Target, a gamma-glutamylcyclotransferase AIG2-like domain-containing protein from Eggerthia catenaformis: MRVFVYGTLRKNQYNYNTYYKDKSQFISYGYIKGTLYSLKDAIYPAFIEEGNTLVLGEIYELEATTSSRADTMEGYISKGNINNEYNKTILPIYDIGGKVIDRLPVYTFNISNPIHKQRLKDIIPSGDYIDYLNKKN

Starting design, a 94-residue minibinder: EDELISATVEKLSDSDDDDVFVRAVIATFKNREDAKFFVGNKYDQEYKDNDDGTTTLTAFFRKKQPYLLKILLIKAAAFFPDKLSDDALKVLSQ

Backbone model:
């Protein structure tokens, strides 16, 4: 199964090394449309569907067990669960020219829960989490 | 057989210093791999491999991280019902 990732599951980030390395196949880069945020209480990012920023990410092919373990880590409990930290939402994936190249699951921050909505800090205007981390240090 | 055996919360300090850990979640898993896959690298965290083959994860939280602590406990309760201590359940009710 394929997934689009934009944060700590991107190549060479912490969770890629734990969950995806040697258990996944990189397919390509791509973009999703919305807004990427930093969080007040954590170093990992939050994607919100609202907005028109192109958020850079990576498409991976996963085995079912790898996908299930990543879901648990992200705090995806079940579809529509108010207690999800992230939901899984099928979104169009764009190339650099704005063409839809796929429609894949994305971990979308659960702002329907006021606890998570309050955790949003700053917009990451580049839409690139790794660039954000590099500039932060 | 459940990957999580038990989970509780421990108070570490009353400090107002943002750099001081004030609470910990202490969770015992069937083994180290199960603990690592449950939490990833999200926290200030330590592992102890116990003599009985289980592994205890300790996740440390600063005063400004009360939501992050609750999120971990909510996840633990959702995936592994009845594994939280009374102290941990009390934190969820606050």
């Amino acid at each position: 199964m394929r997934v689009f990732v934009y944060g700590t599951l991107r190549k060479n980030q912490y969770n890629y090394n734990t969950y995806y390395k040697d258990k996944s196949q990189f397919i390509s880069y791509g973009y999703i449309k919305g807004t990427l945020y930093s969080l007040k209480d954590a170093i990992y990012p939050a994607f919100i569907e609202e907005g028109n920023t192109l958020v850079l990410g990576e498409i991976y092919e996963l085995e079912a067990t790898t996908s299930s373990r990543a879901d648990t880590m992200e705090g995806y409990i079940s579809k529509g669960n108010i207690n999800n930290e992230y939901n899984k939402t099928i979104l169009p994936i764009y190339d650099i020219g704005g063409k839809v190249i796929d429609r894949l699951p994305v971990y979308t921050f659960n702002i329907s829960n006021p606890i998570h909505k309050q955790r949003l800090k700053d917009i990451i205007p580049s839409g690139d989490y790794i660039d954000y981390l590099n500039k932060k240090n | 057989e459940d990957e999580l055996i038990s989970a509780t919360v421990e108070k570490l300090s009353d400090s107002d210093d943002d750099d001081v850990f004030v609470r910990a979640v202490i969770a015992t898993f069937k083994n180290r791999e199960d603990a690592k896959f449950f939490v990833g690298n999200k926290y200030d965290q330590e592992y102890k491999d116990n003599d009985d083959g289980t592994t205890t994860l300790t996740a440390f939280f600063r005063k400004k991280q009360p939501y992050l602590l609750k999120i971990l406990l909510i996840k633990a309760a959702a995936f592994f019902p009845d594994k939280l201590s009374d102290d941990a359940l009390k934190v969820l009710s606050q």

The site combined the target's helical surfaces around Y14–Y19, R69–E74 and I115–R119 with loop residues including D41, Y44, I77, N83 and E85. The binder met it with a first helix bearing K36, F37 and F38, a loop through G40–K42, and Q65 leading into a second helix spanning Y67 to F79. All structures and outcomes here were computed, not measured. Mutations are always in the binder, and the partners they touch belong to the target.

The first variant combined F37D and V39H. F37 had rested against the target's T18, Y19 and R69, with a backbone hydrogen bond to Y19, while V39 only grazed Y19 and M73. Carrying both mutations, the binder was predicted to be far weaker than the starting design. No reliable pose emerged. Trading a well-packed ring for a small charged group may have been costly, though V39H could share the blame.

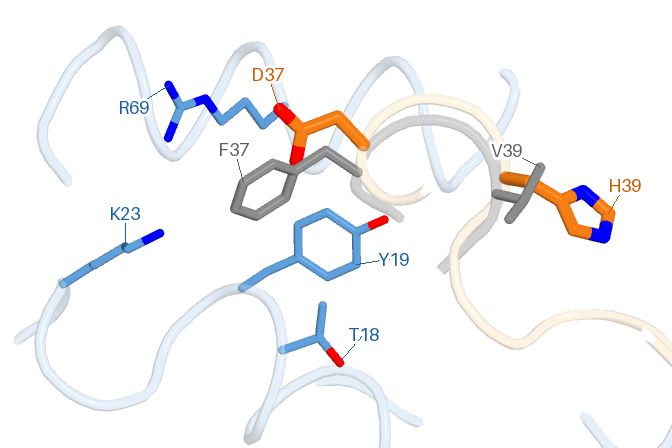
F37D and V39H near the target's T18, Y19, K23 and R69, with old side chains gray, new ones orange and target residues blue. Dashes in these pictures mark polar contacts in a single prediction; only those that persist from model to model count as bonds in the text.

Next, F37Q replaced the same ring, alongside Y67Q. Y67 had leaned on I115 and R119 and hydrogen-bonded to Q118. Under this pair, predicted binding was worse. Q37 held on to Y19 and R69 but lost T18, and Q67 touched only I115. Both glutamines probably covered the target less well than the rings had.

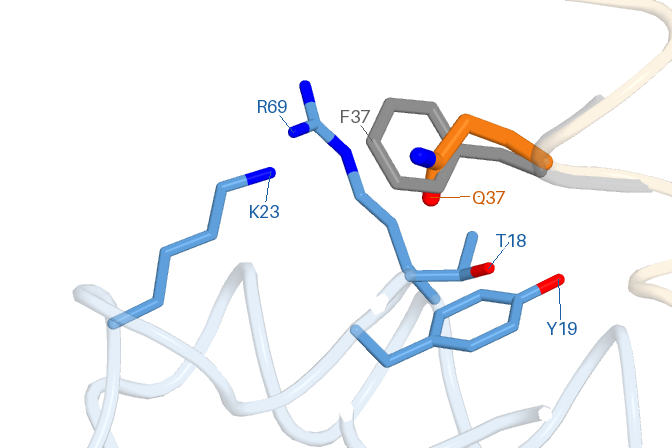
F37Q with the target's T18, Y19, K23 and R69.

F37K and Y67F revisited those two aromatic contacts. The combination was likely very detrimental to binding. F67 still lay against I115, Q118 and R119, without the hydrogen bond, and the binder's I71 lost touch with E85. K37 stopped packing against T18 and Y19 and put a positive charge beside R69, making it the more plausible culprit.

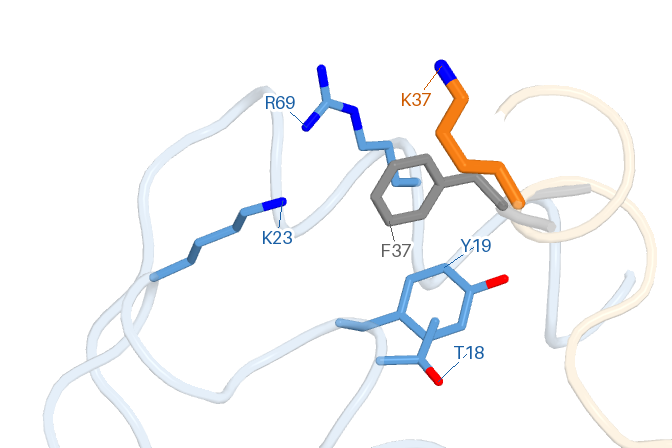
F37K with the target's T18, Y19, K23 and R69.

G40T and K42L altered the loop. G40 had made a backbone hydrogen bond to Y19; K42 had packed against Y44 and M73, hydrogen-bonded to the M73 backbone and formed a salt bridge with E85. For this variant, binding probably deteriorated. T40 touched M73 instead of Y19, L42 found no stable partner, and the binder's N41 and Q65 lost hydrogen bonds. Leucine cannot reproduce lysine's polar interactions, and threonine may have constrained the loop.

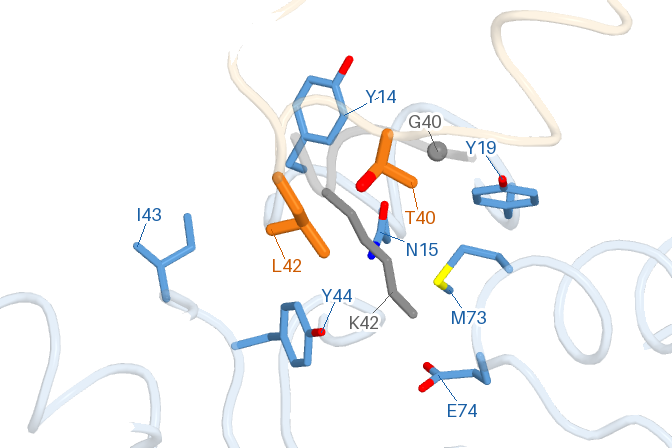
K42L and G40T with the target's Y14, N15, Y19, I43, Y44, M73 and E74.

K42E reversed the charge that paired with E85, while F79L replaced a ring resting on T72 and I77. With these mutations, the binder was probably weaker. E42 found hydrogen bonds to Y14 and N15 but gave up the salt bridge, L79 only brushed T72, and the binder's N41 and Q65 again lost hydrogen bonds. An acid seemed ill suited to a spot near the target's E74 and E85.

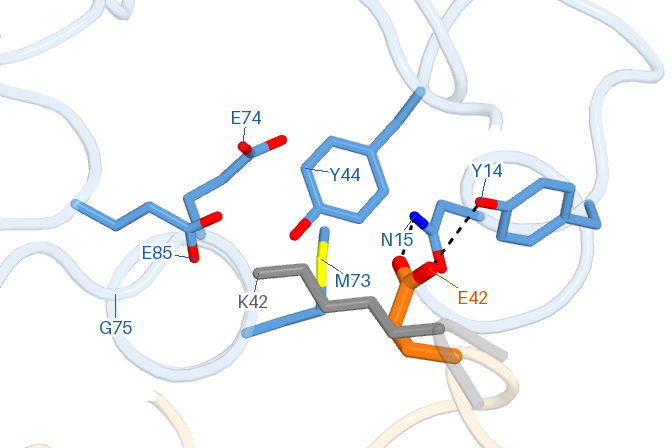
K42E with the target's Y14, N15, Y44, M73, E74, G75 and E85.

I71V removed one carbon from a side chain nestled against E85, H116 and R119. Under this mutation, predicted binding was better, and the variant became the best design so far. Valine kept the same partners. The binder's L68 gained a backbone hydrogen bond to D41, although F37 lost T18. Perhaps the smaller residue let the second helix settle more comfortably.

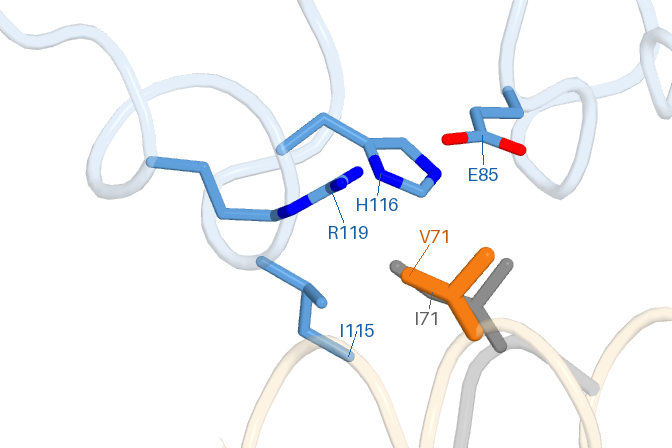
I71V with the target's E85, I115, H116 and R119.

On that background came F38K and K75H. F38 had packed against T72, and K75 had hydrogen-bonded to the backbone of T72 and M73. Relative to the best design so far, the pair was predicted to be highly detrimental. K38 hardly reached the target, and H75 touched G75 without making those hydrogen bonds. Either the missing ring or the missing lysine reach could explain the drop.

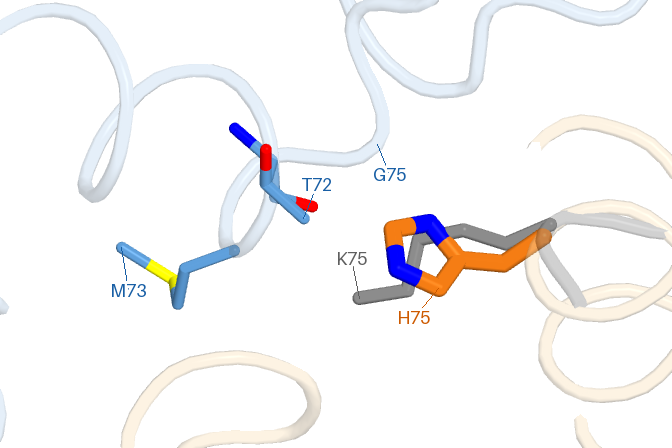
K75H with the target's T72, M73 and G75.

Y67L replaced the ring lying on I115, Q118 and R119, while V71I restored isoleucine against E85, H116 and R119. For this variant, binding probably stayed about the same, so V71 was kept. L67 lost R119, I71 added I115, and the binder's L68 lost its hydrogen bond to D41. A benefit from leucine might have offset the cost of undoing the valine.

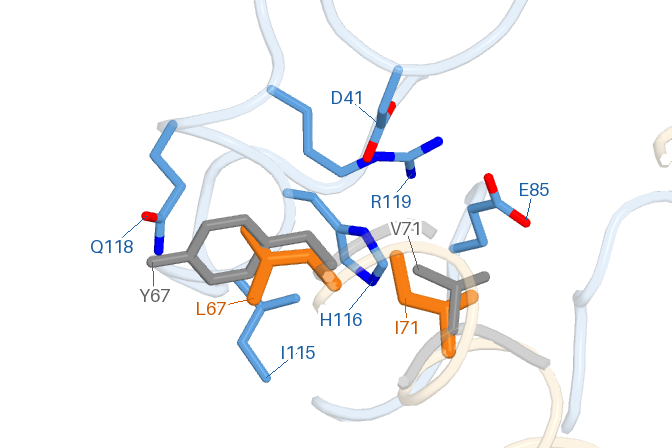
V71I and Y67L with the target's D41, E85, I115, H116, Q118 and R119.

K42R changed the residue contacting Y44, M73 and E85, and F79L again replaced the ring on T72 and I77. Carrying both, the binder was probably no different in strength. Arginine preserved lysine's interactions and added a salt bridge to E74, while L79 kept only I77. The contrast with K42E, which also came with F79L, suggested that positive charge mattered at position 42.

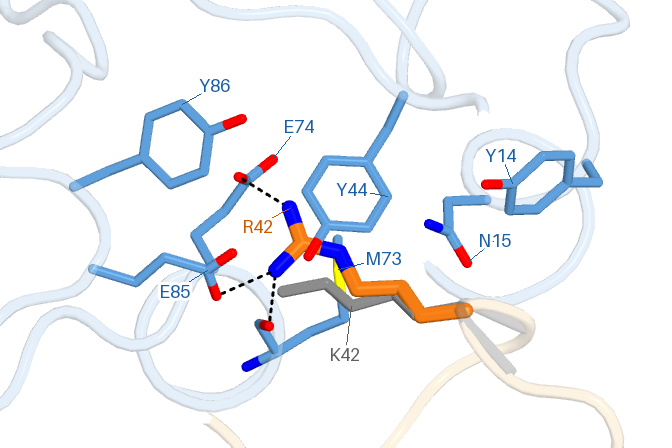
K42R with the target's Y14, N15, Y44, M73, E74, E85 and Y86.

F38A removed the ring on T72, and V71I enlarged the residue against E85, H116 and R119. Under these mutations, predicted binding was much worse. A38 scarcely touched the target, I71 exchanged E85 for I115, and the binder's L68 and K75 lost hydrogen bonds to D41 and T72, respectively. Since V71I had been tolerated alongside Y67L, suspicion fell mainly on the loss of F38.

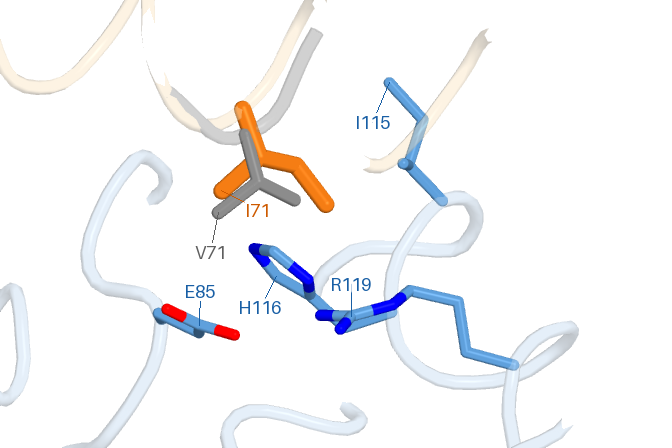
V71I with the target's E85, I115, H116 and R119.

K36I was paired with Q94E. K36 had made a backbone hydrogen bond to Y19, whereas Q94, at the binder's tail, had no lasting contact. The pair was likely beneficial for binding, and both mutations were carried forward. I36 only skimmed T18 and Y19, E94 stayed off the target, and the binder's F37 regained T18. These contacts did little to explain the gain or assign it to either mutation.

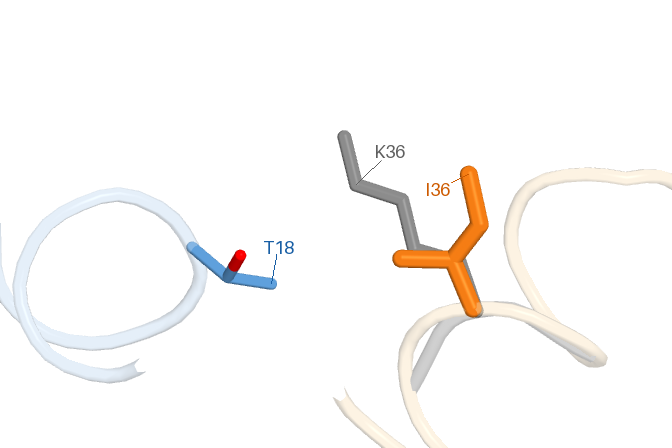
K36I with the target's T18.

Y67L then came with A77N. Y67 had packed against I115, Q118 and R119 and hydrogen-bonded to Q118; A77 had no consistent partner. For this variant, binding probably improved, making it the best design so far. L67 lay against Q118 and R119, N77 made no regular contact, and the binder's K75 picked up G75. The tyrosine hydrogen bond appeared dispensable, but neither mutation could be credited alone.

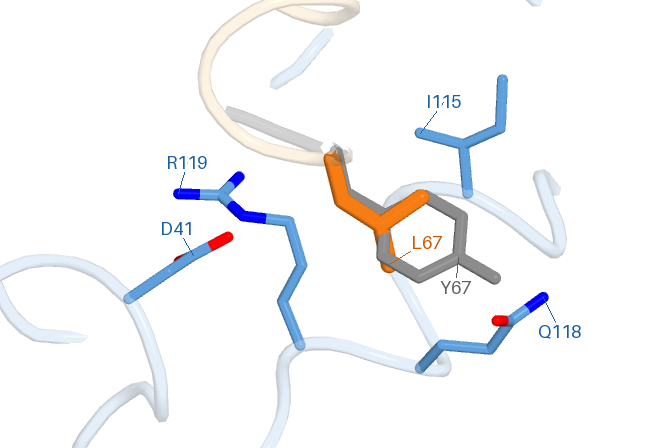
Y67L with the target's D41, I115, Q118 and R119.

L68E and I74M followed. L68 had packed against D41 and A42, with a backbone hydrogen bond to D41, and I74 had touched N83. With both mutations, the binder was predicted to be far weaker. E68 gained a hydrogen bond to Y44 and a salt bridge to R119 but lost D41, while M74 shifted to I115 and the binder's V71 lost E85. Placing an acid near D41 may have outweighed the new bonds.

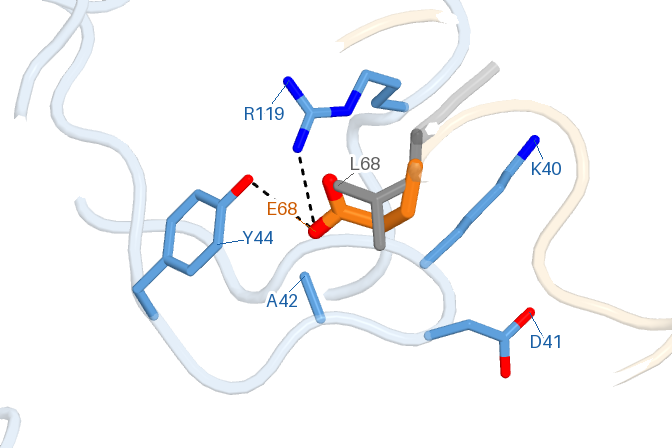
L68E with the target's K40, D41, A42, Y44 and R119.

L68H changed only the leucine on D41 and A42. Under this mutation, predicted binding was worse. Histidine kept those contacts and added hydrogen bonds to Y44 and the D41 backbone. Burying a polar group means stripping away its water, and the new bonds may not have repaid that cost.

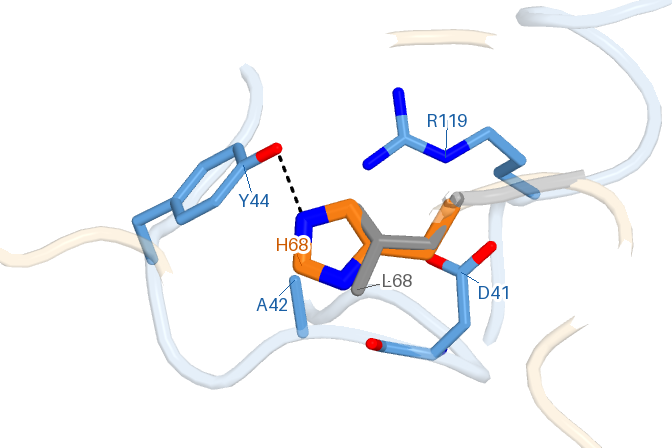
L68H with the target's D41, A42, Y44 and R119.

L68K put a positive charge at the same contact with D41 and A42. It was likely very detrimental to binding. Lysine retained the packing and backbone hydrogen bond but formed no salt bridge with D41, so the contacts alone did not explain the loss. Together, the substitutions at 68 suggested a preference for a nonpolar side chain.

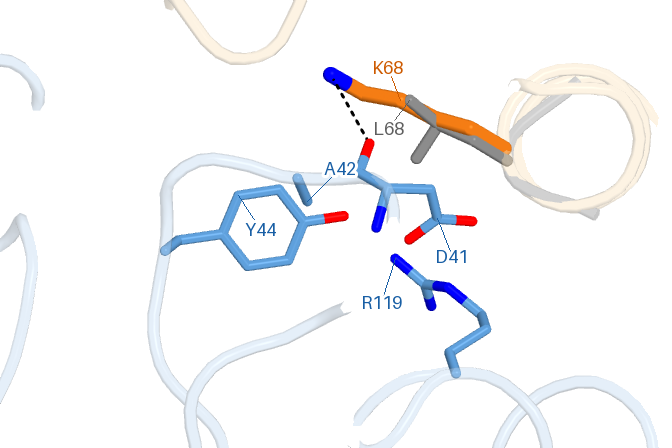
L68K with the target's D41, A42, Y44 and R119.

Q65K and I74L came next. Q65 had rested on D41 and hydrogen-bonded to its backbone, while I74 had touched N83. For this variant, binding probably deteriorated sharply. K65 still touched D41 but lost the hydrogen bond, L74 sat only loosely near N83, and the binder's V71 lost E85. Once again, a lysine beside D41 yielded no salt bridge to make up for what was lost.

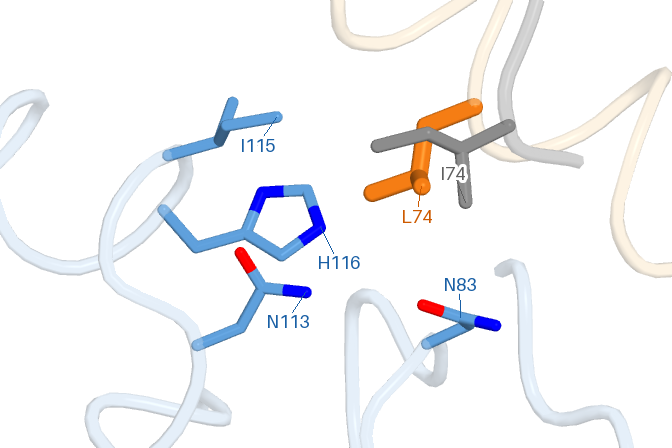
I74L with the target's N83, N113, I115 and H116.

F38Y added a hydroxyl to the ring on T72, and K42R replaced the lysine contacting Y44, M73 and E85. Carrying these, the binder was predicted to be about as strong as the best design so far. Y38 stayed on T72, and R42 again added E74. The binder's I36 lost a backbone hydrogen bond to Y19 that was present in the parent. Keeping the ring and the positive charge seemed sufficient.

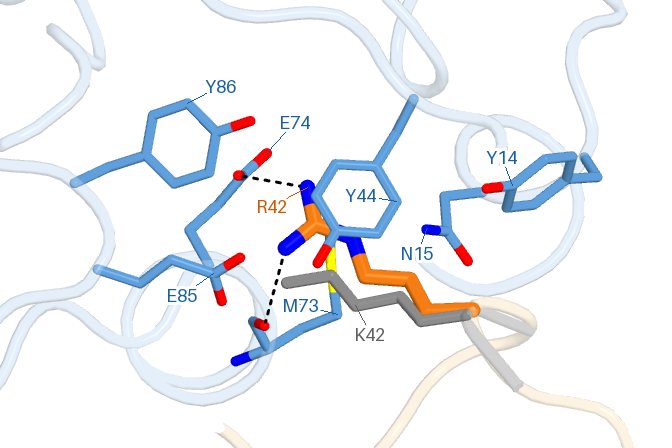
K42R with the target's Y14, N15, Y44, M73, E74, E85 and Y86.

I74L and F79L changed the residues resting on N83 and on T72 and I77, respectively. Under this pair, predicted binding was essentially unaffected. L74 kept N83, and L79 kept I77 but not T72. Tolerance of I74L here pointed to Q65K as the likelier cause of the earlier sharp drop.

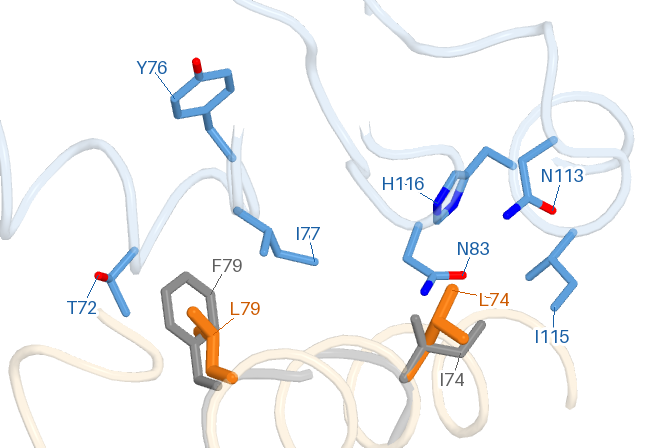
I74L and F79L with the target's T72, Y76, I77, N83, N113, I115 and H116.

The best design overall carried K36I, Y67L, I71V, A77N and Q94E. It had a confidently modelled interface and was predicted to bind far better than the starting design.

Final sequence: EDELISATVEKLSDSDDDDVFVRAVIATFKNREDAIFFVGNKYDQEYKDNDDGTTTLTAFFRKKQPLLLKVLLIKANAFFPDKLSDDALKVLSE

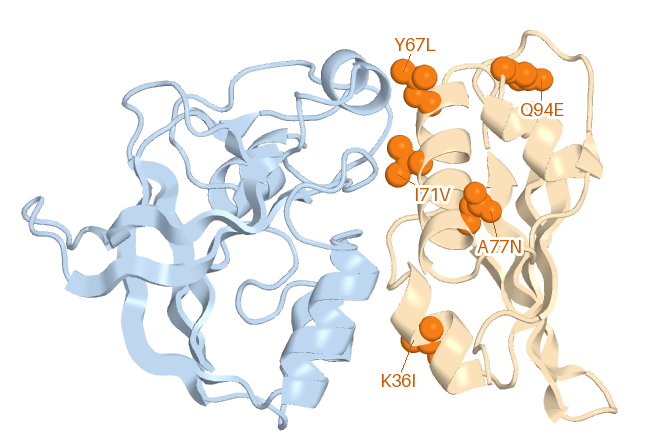
The final complex, with the target pale blue, the binder pale orange and side chains that differ from the start as orange spheres.

The predictions favored a binder with aromatic rings at 37, against the target's T18, Y19 and R69, and at 38, against T72, where phenylalanine or tyrosine served. Position 42 suited a long, positive side chain, lysine or arginine, reaching Y44, M73 and E85. On the second helix, they favored leucine at 68 against D41 and A42, and valine at 71 against E85, H116 and R119. Leucine also fitted at 67 and was tolerated at 74 and 79. The binder's G40, N41, Q65 and K75 supplied hydrogen bonds that looked worth preserving, though none was tested alone.

The clearest thing to avoid was a polar or charged residue at 68. Paired mutations also argued against losing the rings at 37 and 38 or the positive charge at 42. On this target, extra hydrogen bonds and salt bridges did not by themselves bring better predicted binding.